Researcher: The target is a bacterial protein with a zinc/iron-chelating domain, and the binder is an antibody Fv.

Target: MSENTKKDLFYEHGLRFQCQGSGKCCTSHGEFGFVFLTKDDRRRFAKHLKVTTSAFTKKYCDQTNGIWHLKEDKGNPDCMFLKNKGCSVYEARPNQCRTWPFWPEVMNAKAWKSEVANFCPGVGKGRLWSKEEIEQEMSKDRENERKLLGGL

Starting design: VH: QVQLVQSGAEVRKPGASVTVSCKTSGYTFLHYYIVWVRQAPGQGLEWMGVISLYSGIAYFAQKFKGRVTLTRDTSTSTVFMELSSLRSDDTAIYYCARGAMPRRPLRVEDYKMFWGQGTLVTVSS VL: DIVMTQSPLSLPVTPGEAASISCRSSQSVQDSSGRNYLDWYLQKPGQSPQLLIYLASNRDTGVPHRFSGSGSGTEFTLKISRVEAEDVGVYYCMQSKGIITFGQGTKVEIK

Modelled complex:
């Protein structure tokens, strides 16, 4: 007999989600939270802004624990590119921002409720994301972490 | 209350391997990492490497590459540090410590590092 | 790697007197928001390191107010306004702006 044949995953039958242009993913609930950038993310930003990757990194980035991320302003929870409740560099978004909200650490019922549904107005709206699509996004987020740590 | 509890003291001969475990509790298993640090007798603290608890991906100080392996078991919230080809100058107290990598928009419960009690590894003939 | 240099390395003190420990980094540990990724730890004899001060100046929960941290960028100071017998041990600064590195330690002991 198999104890693992049926899972009660809260997303087993998919989840509806659509960005409502709220800007919520571009702001922080905590004391601080970073937008981490892989090397590919920094290159994409640099291309979008028509500067070199080195110039982009110097002007817009900082390191914490040796990992690159966007600069933050003291006391300002908003991302530097948040304008009018939207991302002003949407086409250049780093992978971290592309996979939200389908991050593995929030893909359990408790965390989803507290960190996503109560925070992001797009939950329950838009098209249905299948279990398989959600798990593909979770996999992209894991690979993003691999690239971030690999740059140490 | 975050706790990191390490396995007990070990004695080994040169050339052997040792594994130290670090069991964690008291926090949500999120984007946290465990660093490993050692302290030889009468010496300061030396960083050895880091493992992400979420992904299991590890990175090591160059001095220890090829000799140290970091793994984790998410079902028991336990991290393992294995040091191979032991030498007498590997005699030290080995510590695990937990840190956070907060990423927007998530909240993390605590940004501080928390330390295990240490594990003495003695390498002698 | 960011090199952390502490001074003094040995600090004998008389109970009730003030003590001061400095920590210098080879590169700034301050980010663009003004945060200084510099922590102070006390390792009492036979114990693991315990956090005293995080982000240069914030006392951890339960740390006595006689401990204070100051500084920014590349220079930092830990002060103990009135040293007590329980304050003996080795004090370490640690930076986390880059890959974590530690100062050499400052041994505080009663003379």
């Amino acid at each position: 007999m198999s104890e693992n044949t049926k899972k009660d995953l809260f997303y087993e039958h998919g989840l509806r989600f659509q960005c409502q242009g709220s800007g919520k993913c571009c702001t922080s609930h905590g004391e601080f939270g970073f937008v981490f950038l892989t090397k590919d993310d920094r290159r994409r930003f640099a291309k979008h802004l028509k500067v070199t990757t080195s110039a982009f990194t110097k002007k817009y980035c900082d390191q914490t624990n040796g990992i690159w991320h966007l600069k933050e302003d003291k006391g300002n929870p908003d991302c530097m590119f948040l304008k009018n409740k939207g991302c002003s560099v949407y086409e250049a978004r780093p992978n971290q921002c592309r996979t939200w909200p389908f991050w593995p650490e929030v893909m359990n019922a408790k965390a989803w409720k507290s960190e996503v549904a109560n925070f992001c107005p797009g939950v329950g709206k838009g098209r249905l994301w299948s279990k398989e699509e959600i798990e593909q996004e979770m996999s992209k987020d894991r690979e993003n972490e691999r690239k971030l740590l690999g740059g140490l | 209350q975050v706790q990191l509890v390490q396995s007990g003291a070990e004695v080994r001969k040169p050339g052997a391997s040792v594994t130290v475990s670090c069991k964690t509790s008291g926090y949500t298993f999120l984007h946290y990492y465990i660093v490993w640090v050692r302290q030889a007798p009468g010496q300061g603290l030396e960083w050895m490497g880091v493992i992400s608890l979420y992904s299991g991906i590890a990175y090591f100080a160059q001095k220890f590459k090829g000799r140290v392996t970091l793994t984790r078991d998410t079902s028991t919230s336990t991290v393992f540090m294995e040091l191979s080809s032991l030498r007498s100058d590997d005699t030290a107290i080995y510590y695990c410590a937990r840190g956070a990598m907060p990423r927007r928009p998530l909240r993390v419960e605590d940004y501080k590092m928390f330390w295990g009690q240490g594990t003495l590894v003695t390498v002698s003939s | 790697d960011i090199v952390m240099t502490q001074s003094p390395l040995s600090l004998p003190v008389t109970p009730g007197e003030a003590a001061s420990i400095s920590c210098r980094s080879s590169q700034s540990v301050q980010d663009s928001s003004g945060r200084n990724y510099l922590d102070w730890y006390l390792q009492k004899p036979g114990q693991s390191p315990q956090l005293l001060i995080y982000l240069a100046s914030n006392r951890d929960t339960g740390v006595p107010h006689r401990f204070s941290g100051s500084g920014s960028g590349t220079e930092f100071t830990l002060k103990i306004s009135r040293v007590e017998a329980e304050d003996v041990g080795v004090y370490y600064c640690m930076q986390s702006k880059g890959i974590i590195t530690f100062g050499q330690g400052t041994k505080v002991e009663i003379k």

What is the site like?

Modeller: It combines aromatic loop residues (F32, F34, F36, W100, W103) with acidic helical ones (E105, E115, D141, E145). All structures and binding outcomes here are computed, not measured. Numbering is sequential along each chain; binder residues carry VH or VL, and unlabelled ones are the target's.

Researcher: VH H31 hydrogen-bonds to E105 and E145, and VH Y33 to N65. My budget only covers improvements. Does VH H31Y with Y33F qualify?

Modeller: It qualifies; predicted binding goes up. The new rings rest against E105 and N65 respectively, so those hydrogen bonds seem dispensable. Both swaps enter the current lead.

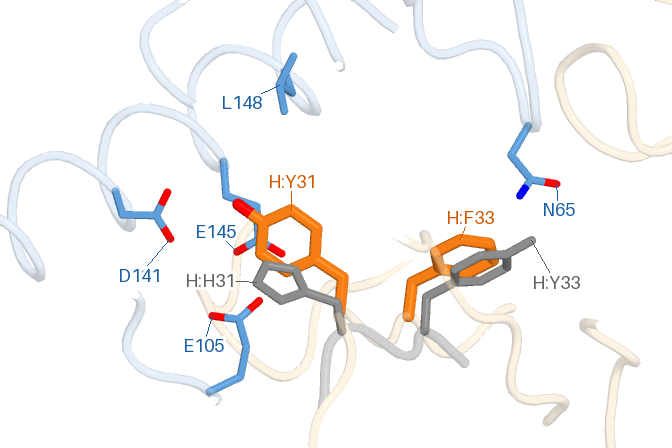
VH H31Y and Y33F near N65, E105 and E145, with old side chains gray, new ones orange and target residues blue. Dashes in these pictures mark polar contacts in a single prediction; the description keeps to bonds found in a majority of the models.

Researcher: VH R103 lies against F36, Q96 and W103 and salt-bridges E105 and D141; VH Y111 touches F32. Is VH R103H with Y111R a help, a hindrance or neither?

Modeller: A predicted hindrance. VH R111 still touches F32, but the histidine makes only a backbone bond with F34. Losing both salt bridges probably hurts.

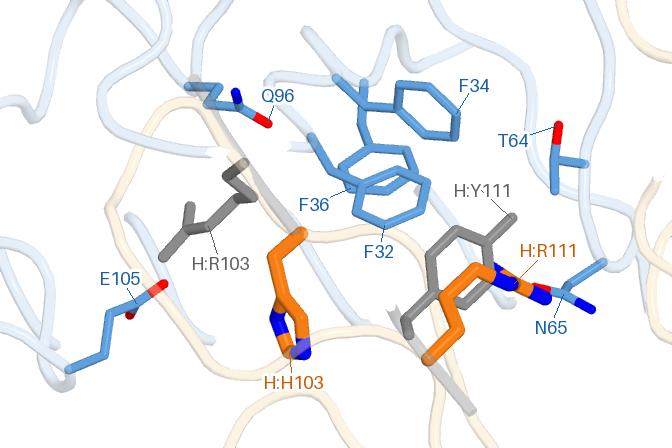
VH R103H and Y111R with F32, F34, F36 and E105.

Researcher: VH P105 sits against C25, W100, W103 and F119, and VH Y111 against F32. Is the VH P105K, Y111L mutant a poorer binder?

Modeller: No, it is predicted to be equivalent, so the current lead stays. The leucine keeps F32, while the lysine salt-bridges E115 and bonds backbone to backbone with S28, perhaps just offsetting the proline's lost packing.

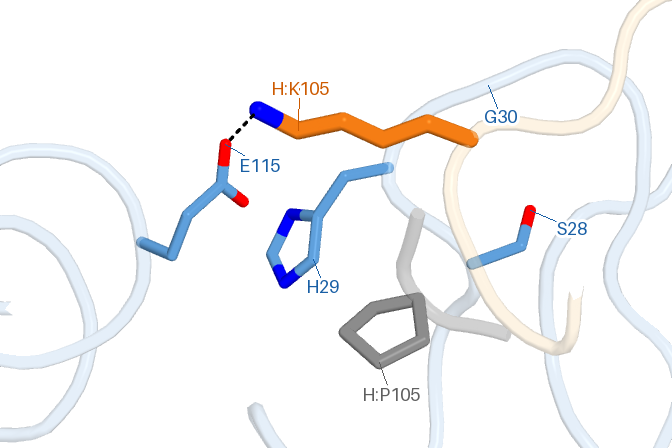
VH P105K near S28, H29 and E115, with the old binder overlaid on the new pose.

Researcher: VH Y31 touches E105, and VH F33 touches N65. Would VH Y31F with F33H improve our hit?

Modeller: No, the prediction is a lateral change. VH F31 reaches both E105 and E115, and VH H33 trades N65 for a hydrogen bond to E145, apparently an even exchange overall.

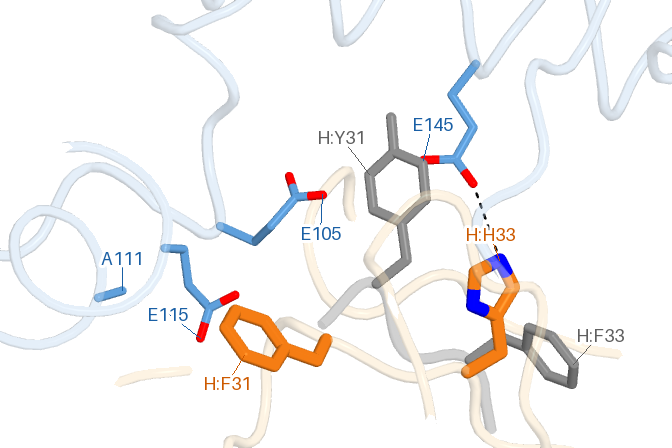
VH Y31F and F33H near E105, E115 and E145, with the old binder overlaid on the new pose.

Researcher: VH Y54 lies along P104, R142 and E145, bonding to the R142 backbone. Does VH Y54R earn a place in the budget?

Modeller: It does; predicted binding rises. The arginine salt-bridges both E105 and E145, so a long, positive side chain likely suits this acidic patch better than a neutral ring. This becomes the current lead.

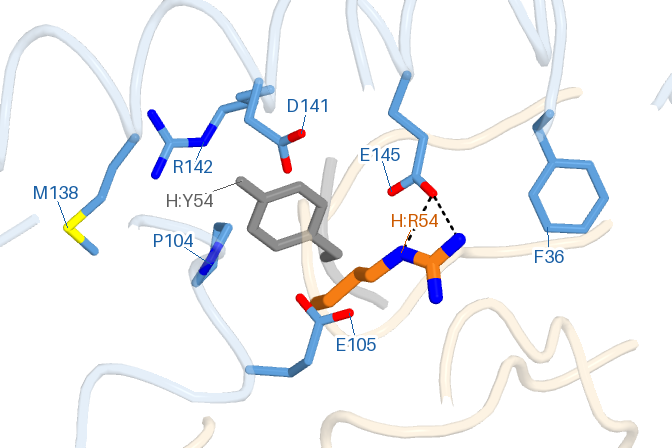
VH Y54R among P104, E105, R142 and E145.

Researcher: VH R54 holds those glutamates, and VH M101 contacts F36 and I67. What is your verdict on VH R54Y with M101D?

Modeller: A major hindrance, as modelled. The tyrosine hydrogen-bonds to D141 but cannot replace the salt bridges, and the aspartate finds no stable partner. Putting a carboxylate near hydrophobic residues plausibly adds to the cost of undoing the previous gain.

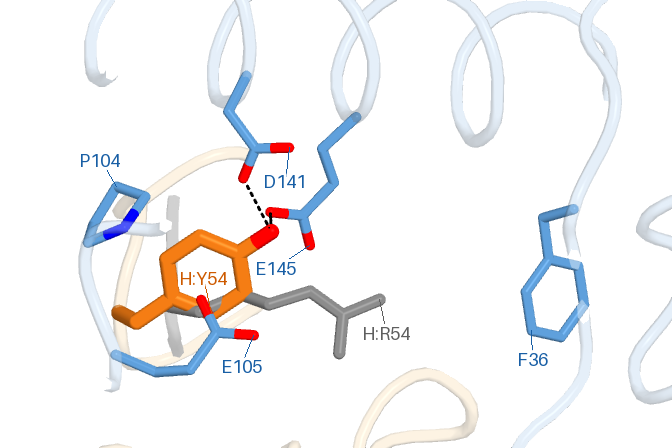
VH R54Y near P104, E105, D141 and E145.

Researcher: VH L30 touches E105. Is the VH L30V mutant poorer than the current lead?

Modeller: No, equivalent in the prediction. Valine keeps that contact, so leucine's extra length seems unimportant. The leucine stays.

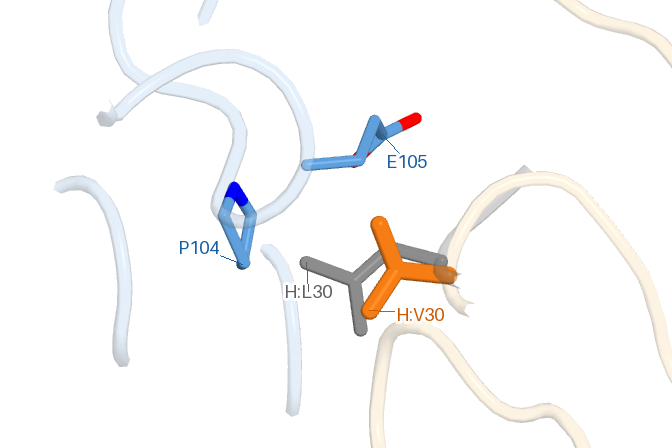
VH L30V beside P104 and E105.

Researcher: In the current lead, VH P102 contacts F32 and F34, VH P105 contacts H29 and G30, VH R107 grazes E31 and F32, and VH Y111 brushes F32, T64 and N65. Would VH P102R, P105K, R107T and Y111L together improve our hit?

Modeller: Yes, a predicted improvement, and all four carry forward. VH R102 and K105 both salt-bridge E115, and the lysine also bonds to the S28 and S114 backbones. VH T107 meets E31, and VH L111 meets F32. Pairing two positive charges with E115 may explain it, but no single swap can be credited.

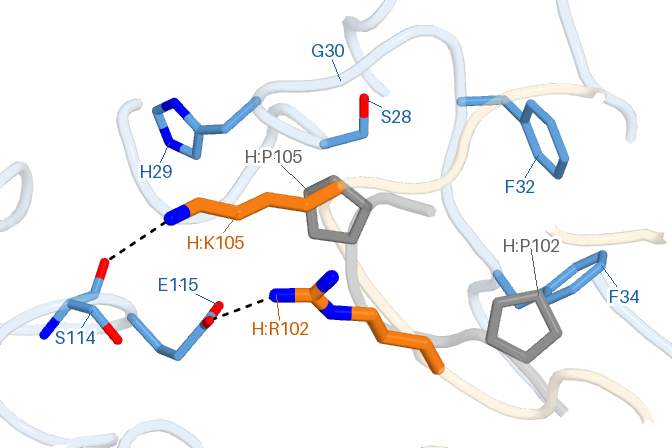
VH P102R and P105K with S28, H29, F34, S114 and E115.

Researcher: VH Y59 and VL I99 contact L152. VH R104 bonds to the C25 and T27 backbones and lies against W100 and W103, while VH L106 runs along E31 to F34. Does VH Y59N, R104A and L106K with VL I99N make the budget?

Modeller: It doesn't; predicted binding drops sharply. VH K106 keeps the backbone bonds, but the alanine only grazes S28. VH N59 bonds to the L149 backbone instead, and VL N99 hardly reaches L152. Stripping packing from both the tryptophans and L152 is the likely cost.

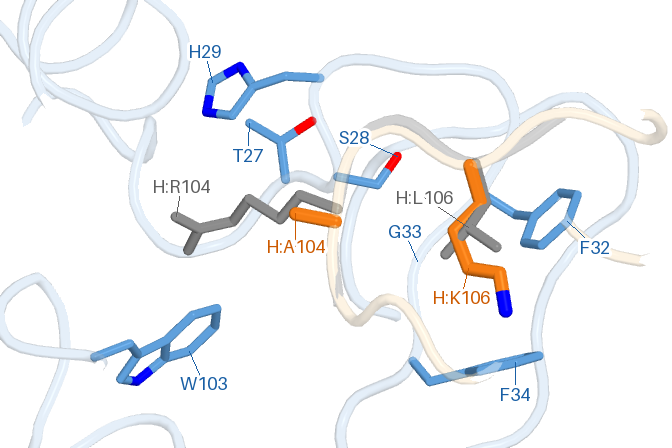
VH L106K and R104A near T27, S28, F32, F34 and W103.

Researcher: VH S52 hydrogen-bonds to E145, and VH R102 pairs with E115. Does VH S52H with R102M help, hinder or do neither?

Modeller: It hinders predicted binding greatly. The histidine shifts to L149, and the methionine only skims F34. Each gives up a glutamate partner, so either could be responsible.

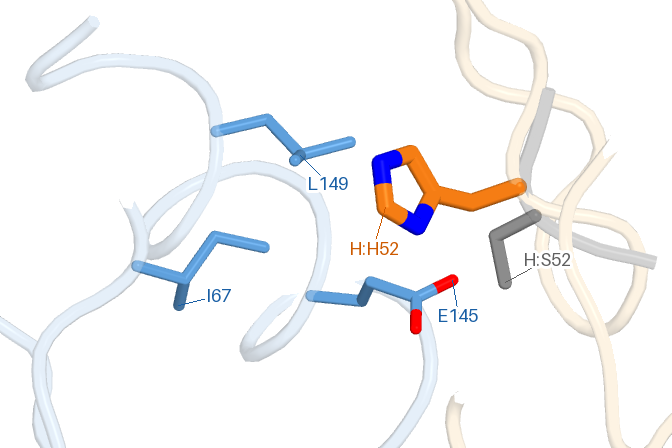
VH S52H near I67, E145 and L149.

Researcher: VH R54 pairs with E105 and E145, VH R102 and K105 with E115, and VH R104 bonds to the C25 and T27 backbones. Do VH R54S, R102L, R104L and K105R make a poorer binder?

Modeller: Yes, a poorer one by prediction. VH R105 keeps E115, VH L104 lies against both tryptophans, and VH S54 hydrogen-bonds to E145, but VH L102 scarcely contacts anything. Removing three arginines from an acidic site probably outweighs what remains.

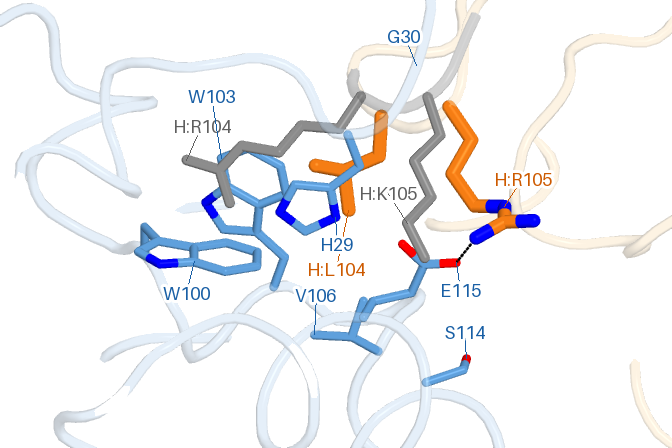
VH R104L and K105R with H29, W100, W103 and E115.

Researcher: VH T107 touches E31. Would switching to VH T107K improve our hit?

Modeller: No, predicted binding moves sideways, and the threonine stays. The lysine touches E31 without forming a salt bridge, which suggests that a nearby positive charge is not enough.

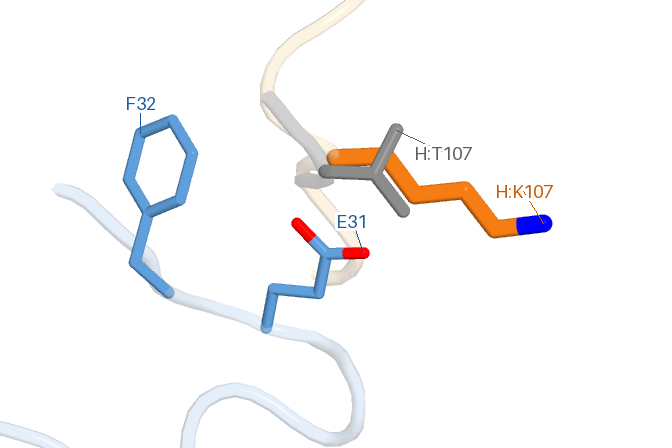
VH T107K beside E31 and F32.

Researcher: VH R54 bridges E105 and E145. Does VH R54S alone qualify for the budget?

Modeller: It doesn't; predicted binding falls. The serine touches E105 but forms neither salt bridge. Since tyrosine also trails arginine here, the charge pairing is probably what matters.

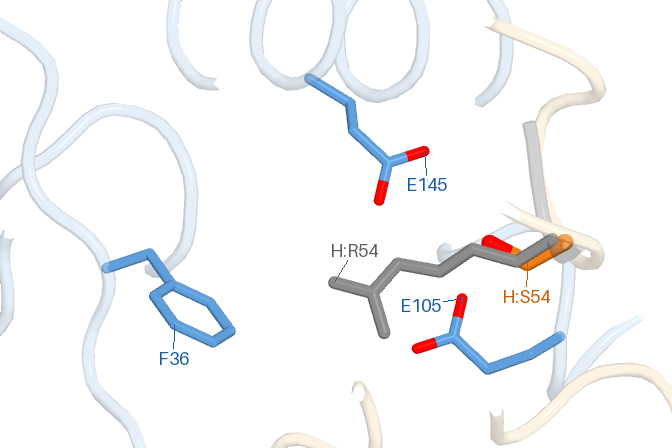
VH R54S with F36, E105 and E145.

Researcher: VH S52 bonds to E145, VH I57 contacts R146 and L149, VH T107 touches E31, and VL S33 touches E72. What is your verdict on VH S52L, I57L and T107S with VL S33Q?

Modeller: A hindrance in the model. VH L57 and S107 keep their partners, and the glutamine adds hydrogen bonds to E72 and the D73 backbone. However, VH L52 cannot hydrogen-bond to E145, and VH Y59 and VL I99 lose contacts with L152. Those losses may dominate.

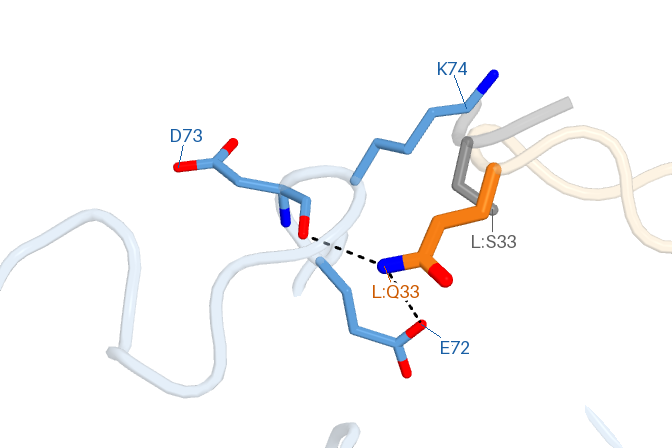
VL S33Q beside E72, D73 and K74.

Researcher: VH F33 touches N65, VH S55 bonds to E145, VH R103 pairs with E105 and D141, and VL R35 pairs with E72. Is the mutant with VH F33H, S55I and R103Y plus VL R35H poorer?

Modeller: Yes, predicted to be far poorer. VH Y103 merely brushes F32 and E115, VH H33 loosens from N65, VH I55 packs without the hydrogen bond, and VL H35 keeps only F32. The lost salt bridges are likely culprits, though the swaps can't be separated.

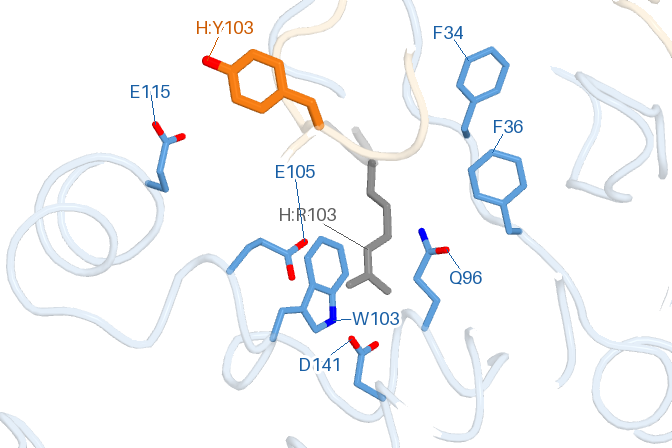
VH R103Y with F36, Q96, W103, E105 and D141.

Researcher: Which design is best overall?

Modeller: The current lead, with VH H31Y, Y33F, Y54R, P102R, P105K, R107T and Y111L. It is predicted to bind far better than the start, with a confidently modelled interface.

Final design: VH: QVQLVQSGAEVRKPGASVTVSCKTSGYTFLYYFIVWVRQAPGQGLEWMGVISLRSGIAYFAQKFKGRVTLTRDTSTSTVFMELSSLRSDDTAIYYCARGAMRRRKLTVEDLKMFWGQGTLVTVSS VL: DIVMTQSPLSLPVTPGEAASISCRSSQSVQDSSGRNYLDWYLQKPGQSPQLLIYLASNRDTGVPHRFSGSGSGTEFTLKISRVEAEDVGVYYCMQSKGIITFGQGTKVEIK

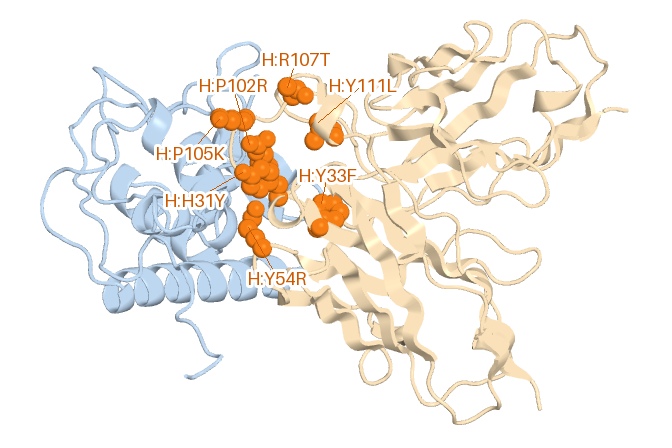
The final complex, with the target pale blue, the binder pale orange and changed side chains as orange spheres.

Researcher: What does this target want from a binder?

Modeller: The predictions favor long, positive side chains that reach its carboxylates. The clearest case is VH R54 between E105 and E145. Combined swaps also support VH R103 at E105 and D141, VH R102 and K105 at E115, and VL R35 at E72.

Around these, they favor small hydroxyl side chains at VH 52 and 55 for E145, a large residue at VH 104 against the tryptophans, and VH L106 along F32 to F34. Hydrophobic packing from VH Y59 and VL I99 appears to suit L152. VH 30 and 107 tolerate the single swaps tried.

Avoid neutralizing the paired arginines, putting bulk at VH 52 or an acid at VH 101, and expecting gains from a charge that forms no salt bridge.